# Side-chain replacements in a minibinder against a sugar phosphotransferase

The target is protein-N(Pi)-phosphohistidine--sugar phosphotransferase from Anaerococcus, or possibly one domain of it.

Target sequence: MAEIEFTRIDDRLLHGQVGREWVKSEDCDLIVVANDETSEDRQAQKLMNIATPLFAETVFWTIDRTIKEIEETHEDSKALILVESPEDAYKLVEAGLNINSVNLGNMRELPDKDKINENIYVGDKDREYFKKLHDKNISIDIRTLHSDKALDESVLF

Starting binder sequence: GAPELTFEELIEGLKEYLRENGMEDELDEESEEELEHFYEKLYDAYKELRETRGMTLEDLLDFRYKY

This is the structural model for those sequences.
């Protein structure tokens, strides 16, 4: 079973800020983009893979495949998992992956979403899944940049 | 439109970009094999995304280094 070092919600999934700031600081050698649409989008994969640090490898899996591969991958891998939404983060937790905290990094402005800060907007459906994560004792680390000070997670409820 | 870069021109463009942004040491920590693999990956993405998305080399490098 692979070691899950870091799990991040980012609606852009993998980009240079993630690769440069988060992968190295969390000492990960495997980046998992866990997203059903991206798993079938070769152009998105090519662009995102440009952000992969030279010492790491990126895989583009469905949510279901991520659950299977993490359970069956050898323990020598240290994984950073990227999901686009709190719902997808909850699917991984509900499946029993060893996740104790989730970083909330980016969720863009859309109609009917509340602004939490410049990079994070949340809607009613997002709040439902944040509550579900909280009810499972998953802490939510609200930081876009590694150097940011985390916001109090109570703003999500 | 700018002319399509050759592999060698793309690598020089990458080195210029890193130099201009004070990031030249980003390549120093890697083996020759890792750098060659990255160059091939970057060139392959450049060729495809230039044709399909209109992306320039600078667009790709901004995505990797500035996002």
């Amino acid at each position: 079973m692979a070691e899950i070092e870091f799990t991040r919600i980012d609606d852009r999934l993998l980009h240079g800020q993630v690769g440069r700031e988060w992968v190295k600081s969390e000492d990960c050698d495997l980046i998992v983009v866990a997203n059903d649409e991206t798993s079938e989008d070769r152009q998105a994969q090519k662009l995102m893979n440009i952000a992969t640090p030279l010492f790491a490898e990126t895989v583009f899996w469905t949510i279901d495949r991520t659950i299977k591969e993490i359970e069956e991958t050898h323990e020598d891998s240290k994984a950073l998992i990227l999901v686009e939404s709190p719902e997808d983060a909850y699917k991984l937790v509900e499946a029993g992956l060893n996740i104790n905290s989730v970083n909330l990094g980016n969720m863009r402005e859309l109609p009917d979403k509340d602004k939490i800060n410049e990079n994070i907007y949340v809607g009613d459906k997002d709040r439902e899944y944040f509550k579900k994560l909280h009810d499972k004792n998953i802490s939510i680390d609200i930081r876009t940049l590694h150097s940011d000070k985390a916001l109090d997670e109570s703003v999500l409820f | 439109g700018a002319p399509e870069l050759t592999f060698e021109e793309l690598i020089e463009g990458l080195k210029e970009y890193l130099r201009e942004n004070g990031m030249e040491d980003e390549l120093d920590e890697e083996s020759e094999e890792e750098l060659e693999h990255f160059y091939e990956k970057l060139y392959d993405a450049y060729k495809e995304l230039r044709e399909t998305r209109g992306m320039t080399l600078e667009d790709l490098l901004d995505f990797r280094y500035k996002y």

Every structure and binding outcome below is computed, not measured.

## 1. F63L

Problem: What does F63L, in the binder's fourth helix, do to the starting design?

Solution: It is predicted to weaken binding greatly. Phe63 rests against the target's His15, Leu47, Met48 and Ala51 and shares a backbone hydrogen bond with Gly16. Leucine keeps only Leu47, suggesting that it is too small for this mostly nonpolar patch. The starting design remains the baseline.

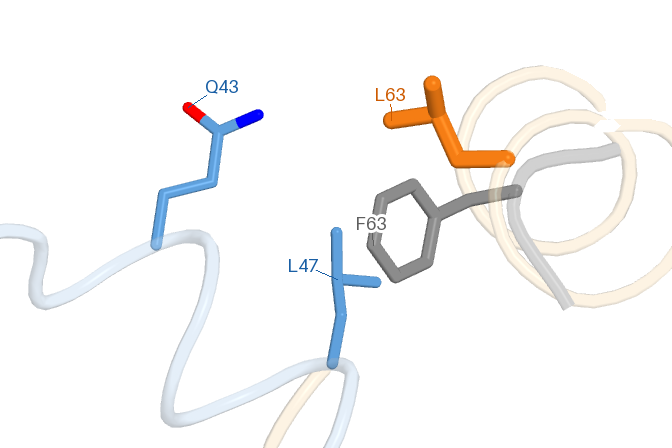
F63L near the target's Gln43 and Leu47, with the old binder overlaid on the new pose (old side chain gray, new orange, target residues blue). The close-ups each come from a single predicted structure, whose polar contacts are dashed; the text counts only contacts that most of the models share.

## 2. E26R

Problem: How does the charge reversal E26R, in the second helix, fare?

Solution: Predicted affinity is essentially unchanged. Glu26 forms a salt bridge with the target's Arg20, whereas arginine puts two positive charges close together. The bridge may contribute little, or a new backbone hydrogen bond between binder Arg64 and Arg20 may compensate. The baseline keeps Glu26.

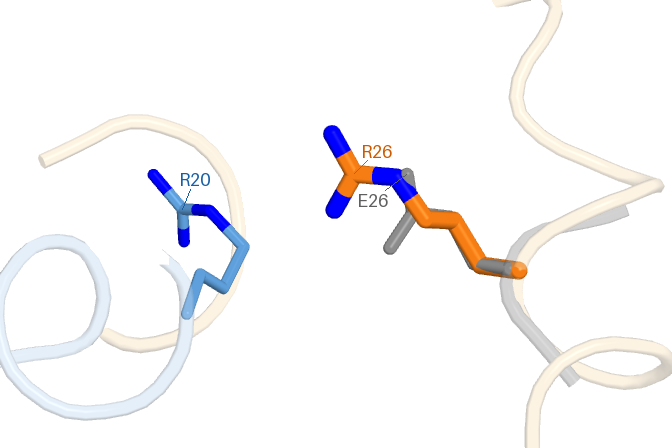
E26R beside the target's Arg20, with the old binder overlaid on the new pose.

## 3. F38Y and F63I

Problem: What follows from combining F38Y in the third helix with F63I?

Solution: The mutant scores below the baseline and is dropped. Tyr38 touches the target's Leu54, just as phenylalanine does. Ile63 retains Leu47 and the Gly16 backbone bond but loses His15, Met48 and Ala51. That loss is the likelier cause, though neither replacement is tested alone.

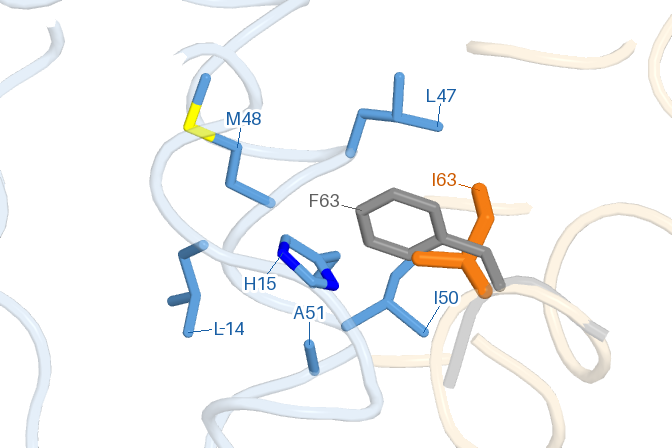
F63I among the target's Leu14, His15, Leu47, Met48, Ile50 and Ala51.

## 4. F38M and D44L

Problem: How do F38M and D44L, both in the third helix, affect the complex?

Solution: Together they are predicted to destabilize it, so neither is kept. Met38 preserves the contact with the target's Leu54. Leucine cannot reproduce Asp44's salt bridge to target Lys46 and finds no lasting partner. Losing an aromatic ring or placing a greasy group at a polar site could each be responsible.

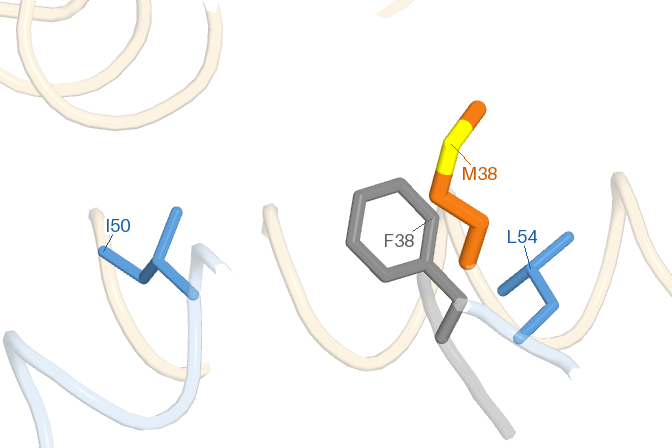
F38M with the target's Ile50 and Leu54.

## 5. E26D and F63L

Problem: What happens when E26D accompanies F63L?

Solution: Predicted affinity decreases sharply, and the baseline stands. The shorter Asp26 still pairs with the target's Arg20, while Leu63 again touches only Leu47. Since F63L causes a large drop by itself, it probably accounts for this one.

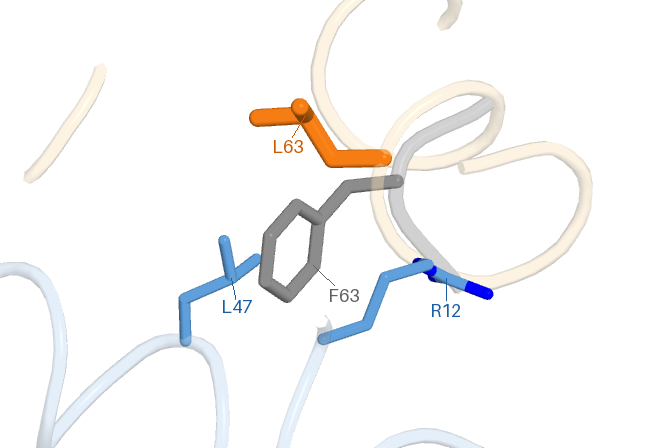
F63L near the target's Arg12 and Leu47, with the old binder overlaid on the new pose.

## 6. R64L

Problem: What is the effect of R64L, in the fourth helix?

Solution: It is predicted to strengthen binding, and this mutant becomes the baseline. Arg64 lies against the target's Ile50 and hydrogen bonds to the backbone of Ile50 and Thr52. Leucine gives up those bonds but contacts both Ile50 and Ala51, and its backbone bonds to that of Gly16. Binder Phe63 also gains target Leu14. An uncharged side chain may settle more easily beside these nonpolar residues.

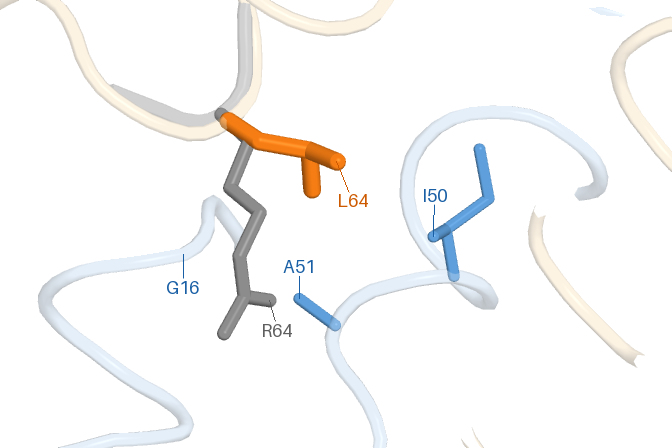
R64L with the target's Gly16, Ile50 and Ala51, the old binder overlaid on the new pose.

## 7. K66R and Y67R

Problem: How do K66R and Y67R, in the binder's C-terminal tail, perform?

Solution: The pair scores above the baseline, and both are carried forward. Position 66 keeps its backbone hydrogen bond to the target's Arg12. Tyr67 hydrogen bonds to target Gln17 and touches Asn119, Thr144 and Leu145, while Arg67 retains only Leu145. These contacts do not explain the gain, and neither replacement can be credited separately.

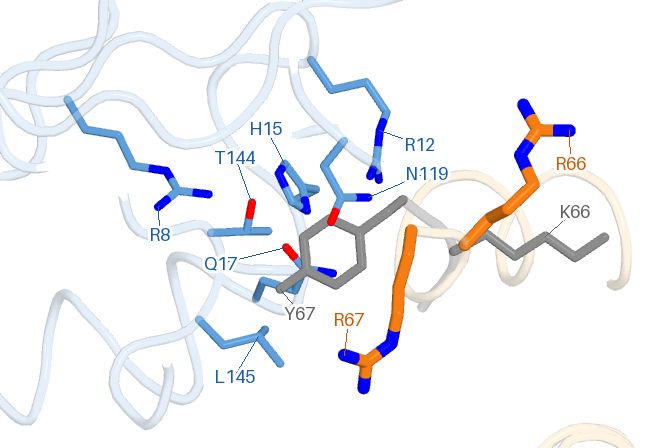
K66R and Y67R with the target's Arg8, Arg12, His15, Gln17, Asn119, Thr144 and Leu145.

## 8. L42D

Problem: What does L42D, in the third helix, do?

Solution: It is predicted to be harmful, so Leu42 stays. Both side chains touch the target's Ile50, but a carboxylate is a poor partner for a hydrocarbon, and shielding it from water is probably costly. Binder Glu34 and Asp44 also lose their salt bridges to target Lys24 and Lys46.

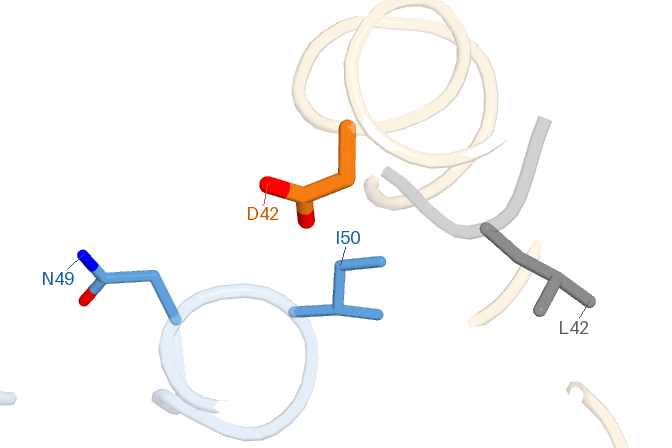
L42D near the target's Asn49 and Ile50, with the old binder overlaid on the new pose.

## 9. D44E

Problem: How does lengthening an acidic side chain with D44E turn out?

Solution: The replacement is predicted to be harmless but brings no gain. Asp44's salt bridge with the target's Lys46 dwindles to a glancing contact, which suggests that the pairing is dispensable. The baseline is unchanged.

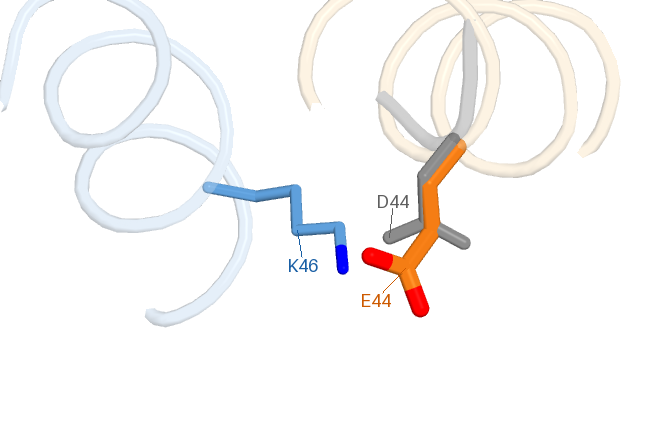
D44E beside the target's Lys46.

## 10. D44Q

Problem: What comes of removing that charge with D44Q?

Solution: The mutant scores about level with the baseline, which keeps Asp44. Glutamine, like glutamate, only grazes the target's Lys46. A neutral polar group apparently suffices here, so lost charge alone is unlikely to explain the decline with F38M and D44L.

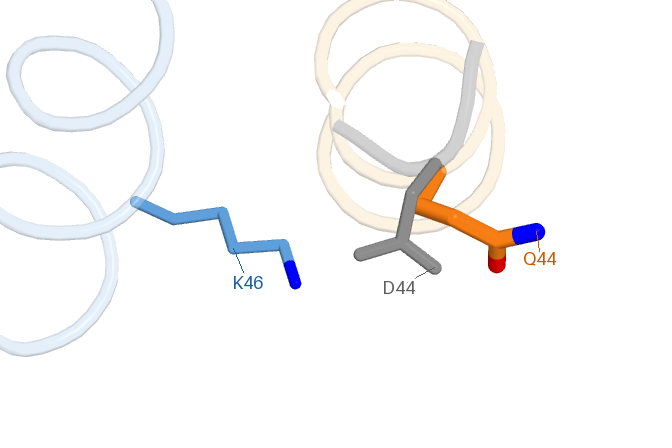
D44Q beside the target's Lys46.

## 11. L64Y

Problem: How does the binder respond to L64Y?

Solution: Predicted affinity increases, making this mutant the new baseline. Leu64 in the preceding baseline offers the Gly16 backbone bond and a contact with the target's Ile50. Tyrosine keeps both and also lies against Gly16, Arg20 and Ala51. Glycine leaves its backbone exposed, and engaging it more closely may help. Binder His37 also gains contacts with target Thr52 and Pro53, so the benefit need not be purely local.

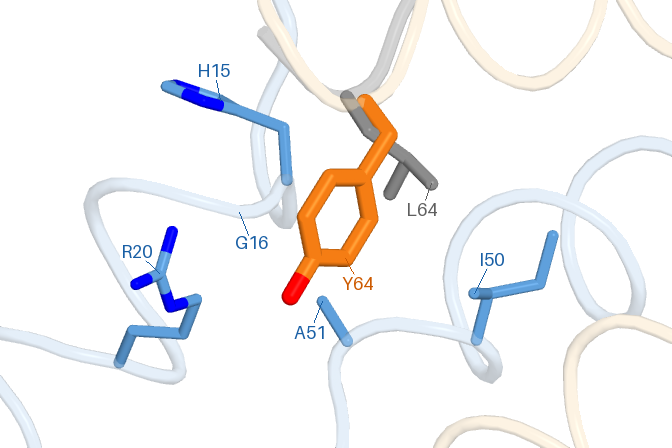
L64Y with the target's His15, Gly16, Arg20, Ile50 and Ala51.

## 12. K41N

Problem: What does K41N, in the third helix, change?

Solution: Predicted affinity holds steady, and Lys41 is retained. Asparagine keeps lysine's contact with the target's Ile50 and adds hydrogen bonds to the backbone of Asn49 and Thr52. Such bonds may merely replace bonds to water, leaving little net benefit.

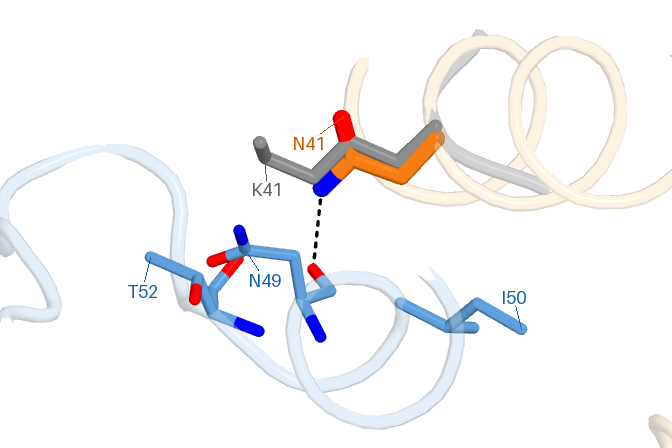
K41N with the target's Asn49, Ile50 and Thr52.

## 13. L60F and Y64R

Problem: What results from pairing L60F with Y64R in the fourth helix?

Solution: The pair is predicted to destabilize the complex severely and is discarded. Leu60 touches the target's Ile50, whereas phenylalanine contacts Leu47 instead. Arg64 resumes its bonds to the Ile50 and Thr52 backbone, but Tyr64's contacts with Gly16, Arg20 and Ala51 disappear. The earlier results at position 64 make arginine a likely contributor, although Phe60 may share responsibility.

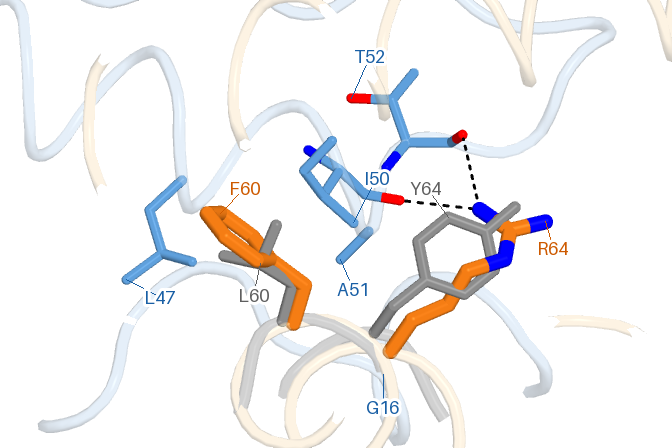
L60F and Y64R with the target's Gly16, Leu47, Ile50, Ala51 and Thr52, the old binder overlaid on the new pose.

## 14. R66P

Problem: How does R66P, in the tail, compare with the baseline?

Solution: It scores about the same and is not adopted. Arg66 hydrogen bonds to the target's Gln17 but also presses against the like-charged Arg12. Proline instead rests on His15 and Gln17. Relief from repulsion may balance the lost bond.

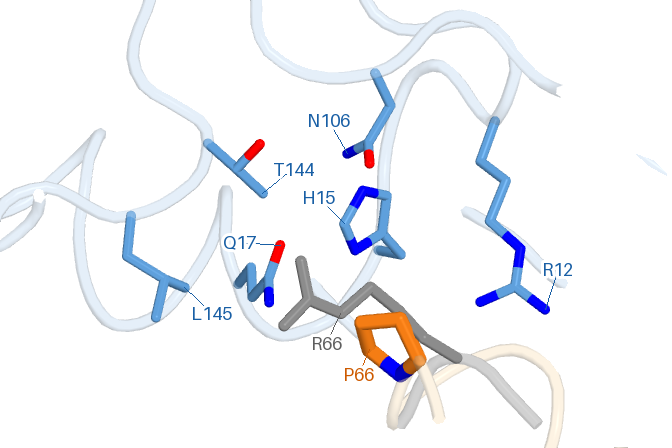
R66P with the target's Arg12, His15, Gln17, Asn106, Thr144 and Leu145.

## 15. L49A

Problem: What is the consequence of L49A, in the third helix?

Solution: The mutant scores far below the baseline, so Leu49 stays. Leucine fits against the target's Gln43, Lys46 and Leu47, while alanine's methyl group only brushes Gln43 and Leu47. The truncation probably leaves a gap in the nonpolar packing. Binder His37 also loses its hold on target Thr52 and Pro53.

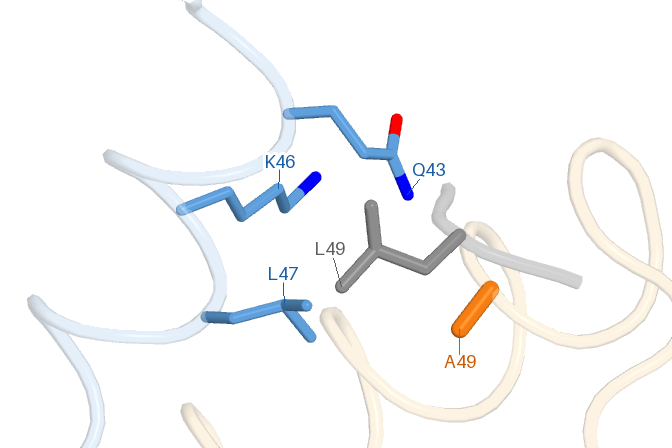
L49A with the target's Gln43, Lys46 and Leu47.

## 16. Y64F

Problem: What does removing a hydroxyl group with Y64F do?

Solution: It is predicted to leave binding much as it is. Phenylalanine reproduces tyrosine's contacts with the target's Gly16, Arg20, Ile50 and Ala51, including the backbone bond. The hydroxyl therefore seems unnecessary. The baseline keeps Tyr64.

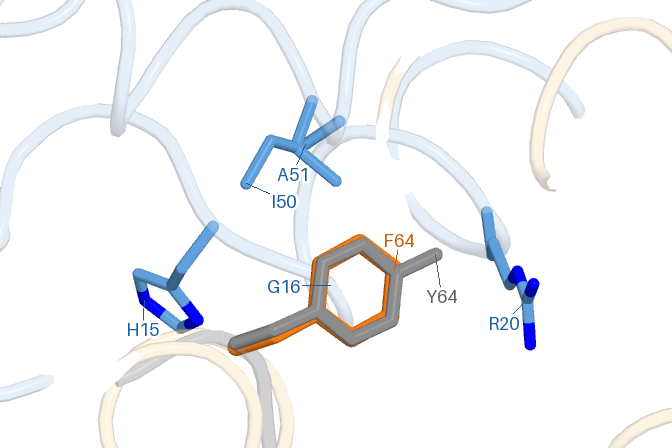
Y64F with the target's His15, Gly16, Arg20, Ile50 and Ala51.

## 17. H37Y

Problem: How does H37Y, in the third helix, affect the design?

Solution: The predicted effect is neutral, and His37 remains. Both rings lie on the target's Pro53 and Leu54, but tyrosine lacks histidine's hydrogen bond to the Thr52 backbone. The shared packing may matter more, or new bonds from binder Lys41 to the backbone of target Asn49 and Ile50 may compensate.

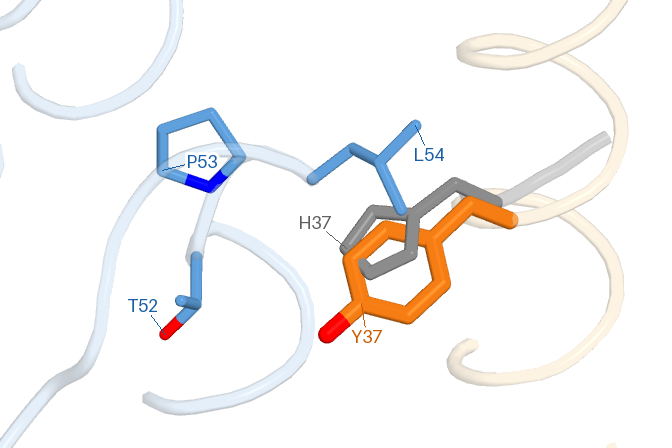
H37Y with the target's Thr52, Pro53 and Leu54.

## 18. Y64N

Problem: What happens when Y64N exchanges a ring for a small amide?

Solution: Predicted affinity barely moves, and the baseline stands. Asparagine loses tyrosine's packing on the target's Gly16, Arg20, Ile50 and Ala51. However, it keeps the backbone bond with Gly16 and adds a side-chain hydrogen bond to that residue's backbone. A ring is thus not required, and either packing or hydrogen bonding at Gly16 may serve.

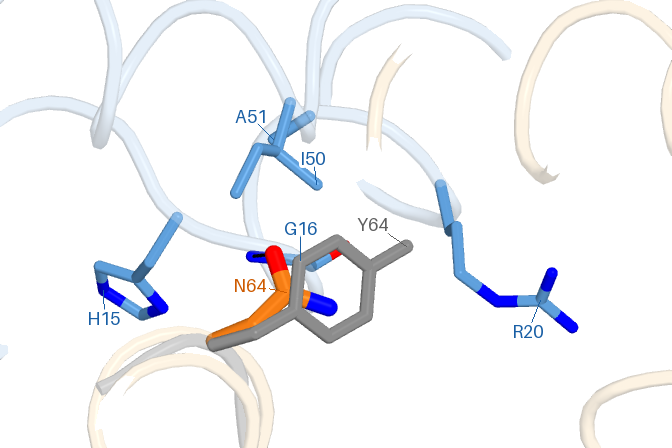
Y64N with the target's His15, Gly16, Arg20, Ile50 and Ala51.

## What the target wants from a binder

The best design is mutant 11, which differs from the start by R64Y, K66R and Y67R. It scores far above the starting binder, and its interface is predicted with confidence.

Final binder sequence: GAPELTFEELIEGLKEYLRENGMEDELDEESEEELEHFYEKLYDAYKELRETRGMTLEDLLDFYYRR

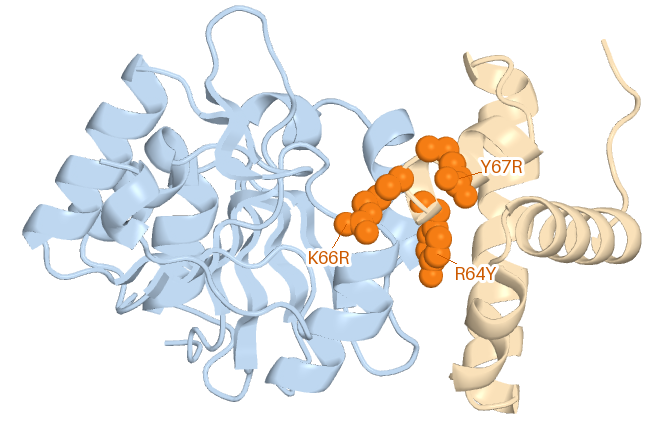
The final complex, with the target pale blue, the binder pale orange and side chains that differ from the start as orange spheres.

The predictions favor substantial nonpolar side chains against the target helix spanning Gln43 to Ala51. Binder Phe63 covers the target's His15, Leu47 and Met48, Leu49 fills the space by Gln43, Lys46 and Leu47, and Leu42 meets Ile50. Smaller side chains at 49 or 63, and a negative charge at 42, are best avoided.

At binder position 64, the predictions favor an uncharged residue that engages the target's Gly16. Tyrosine, phenylalanine and asparagine do about equally well, leucine less well, and arginine worst. The two tail arginines are favored as a pair, although proline can stand in at 66.

Binder positions 26, 37, 41 and 44 look more forgiving. The tested salt bridges to the target's Arg20 and Lys46 appear expendable, and extra hydrogen bonds do not guarantee a predicted gain, so preserving the nonpolar fit comes first.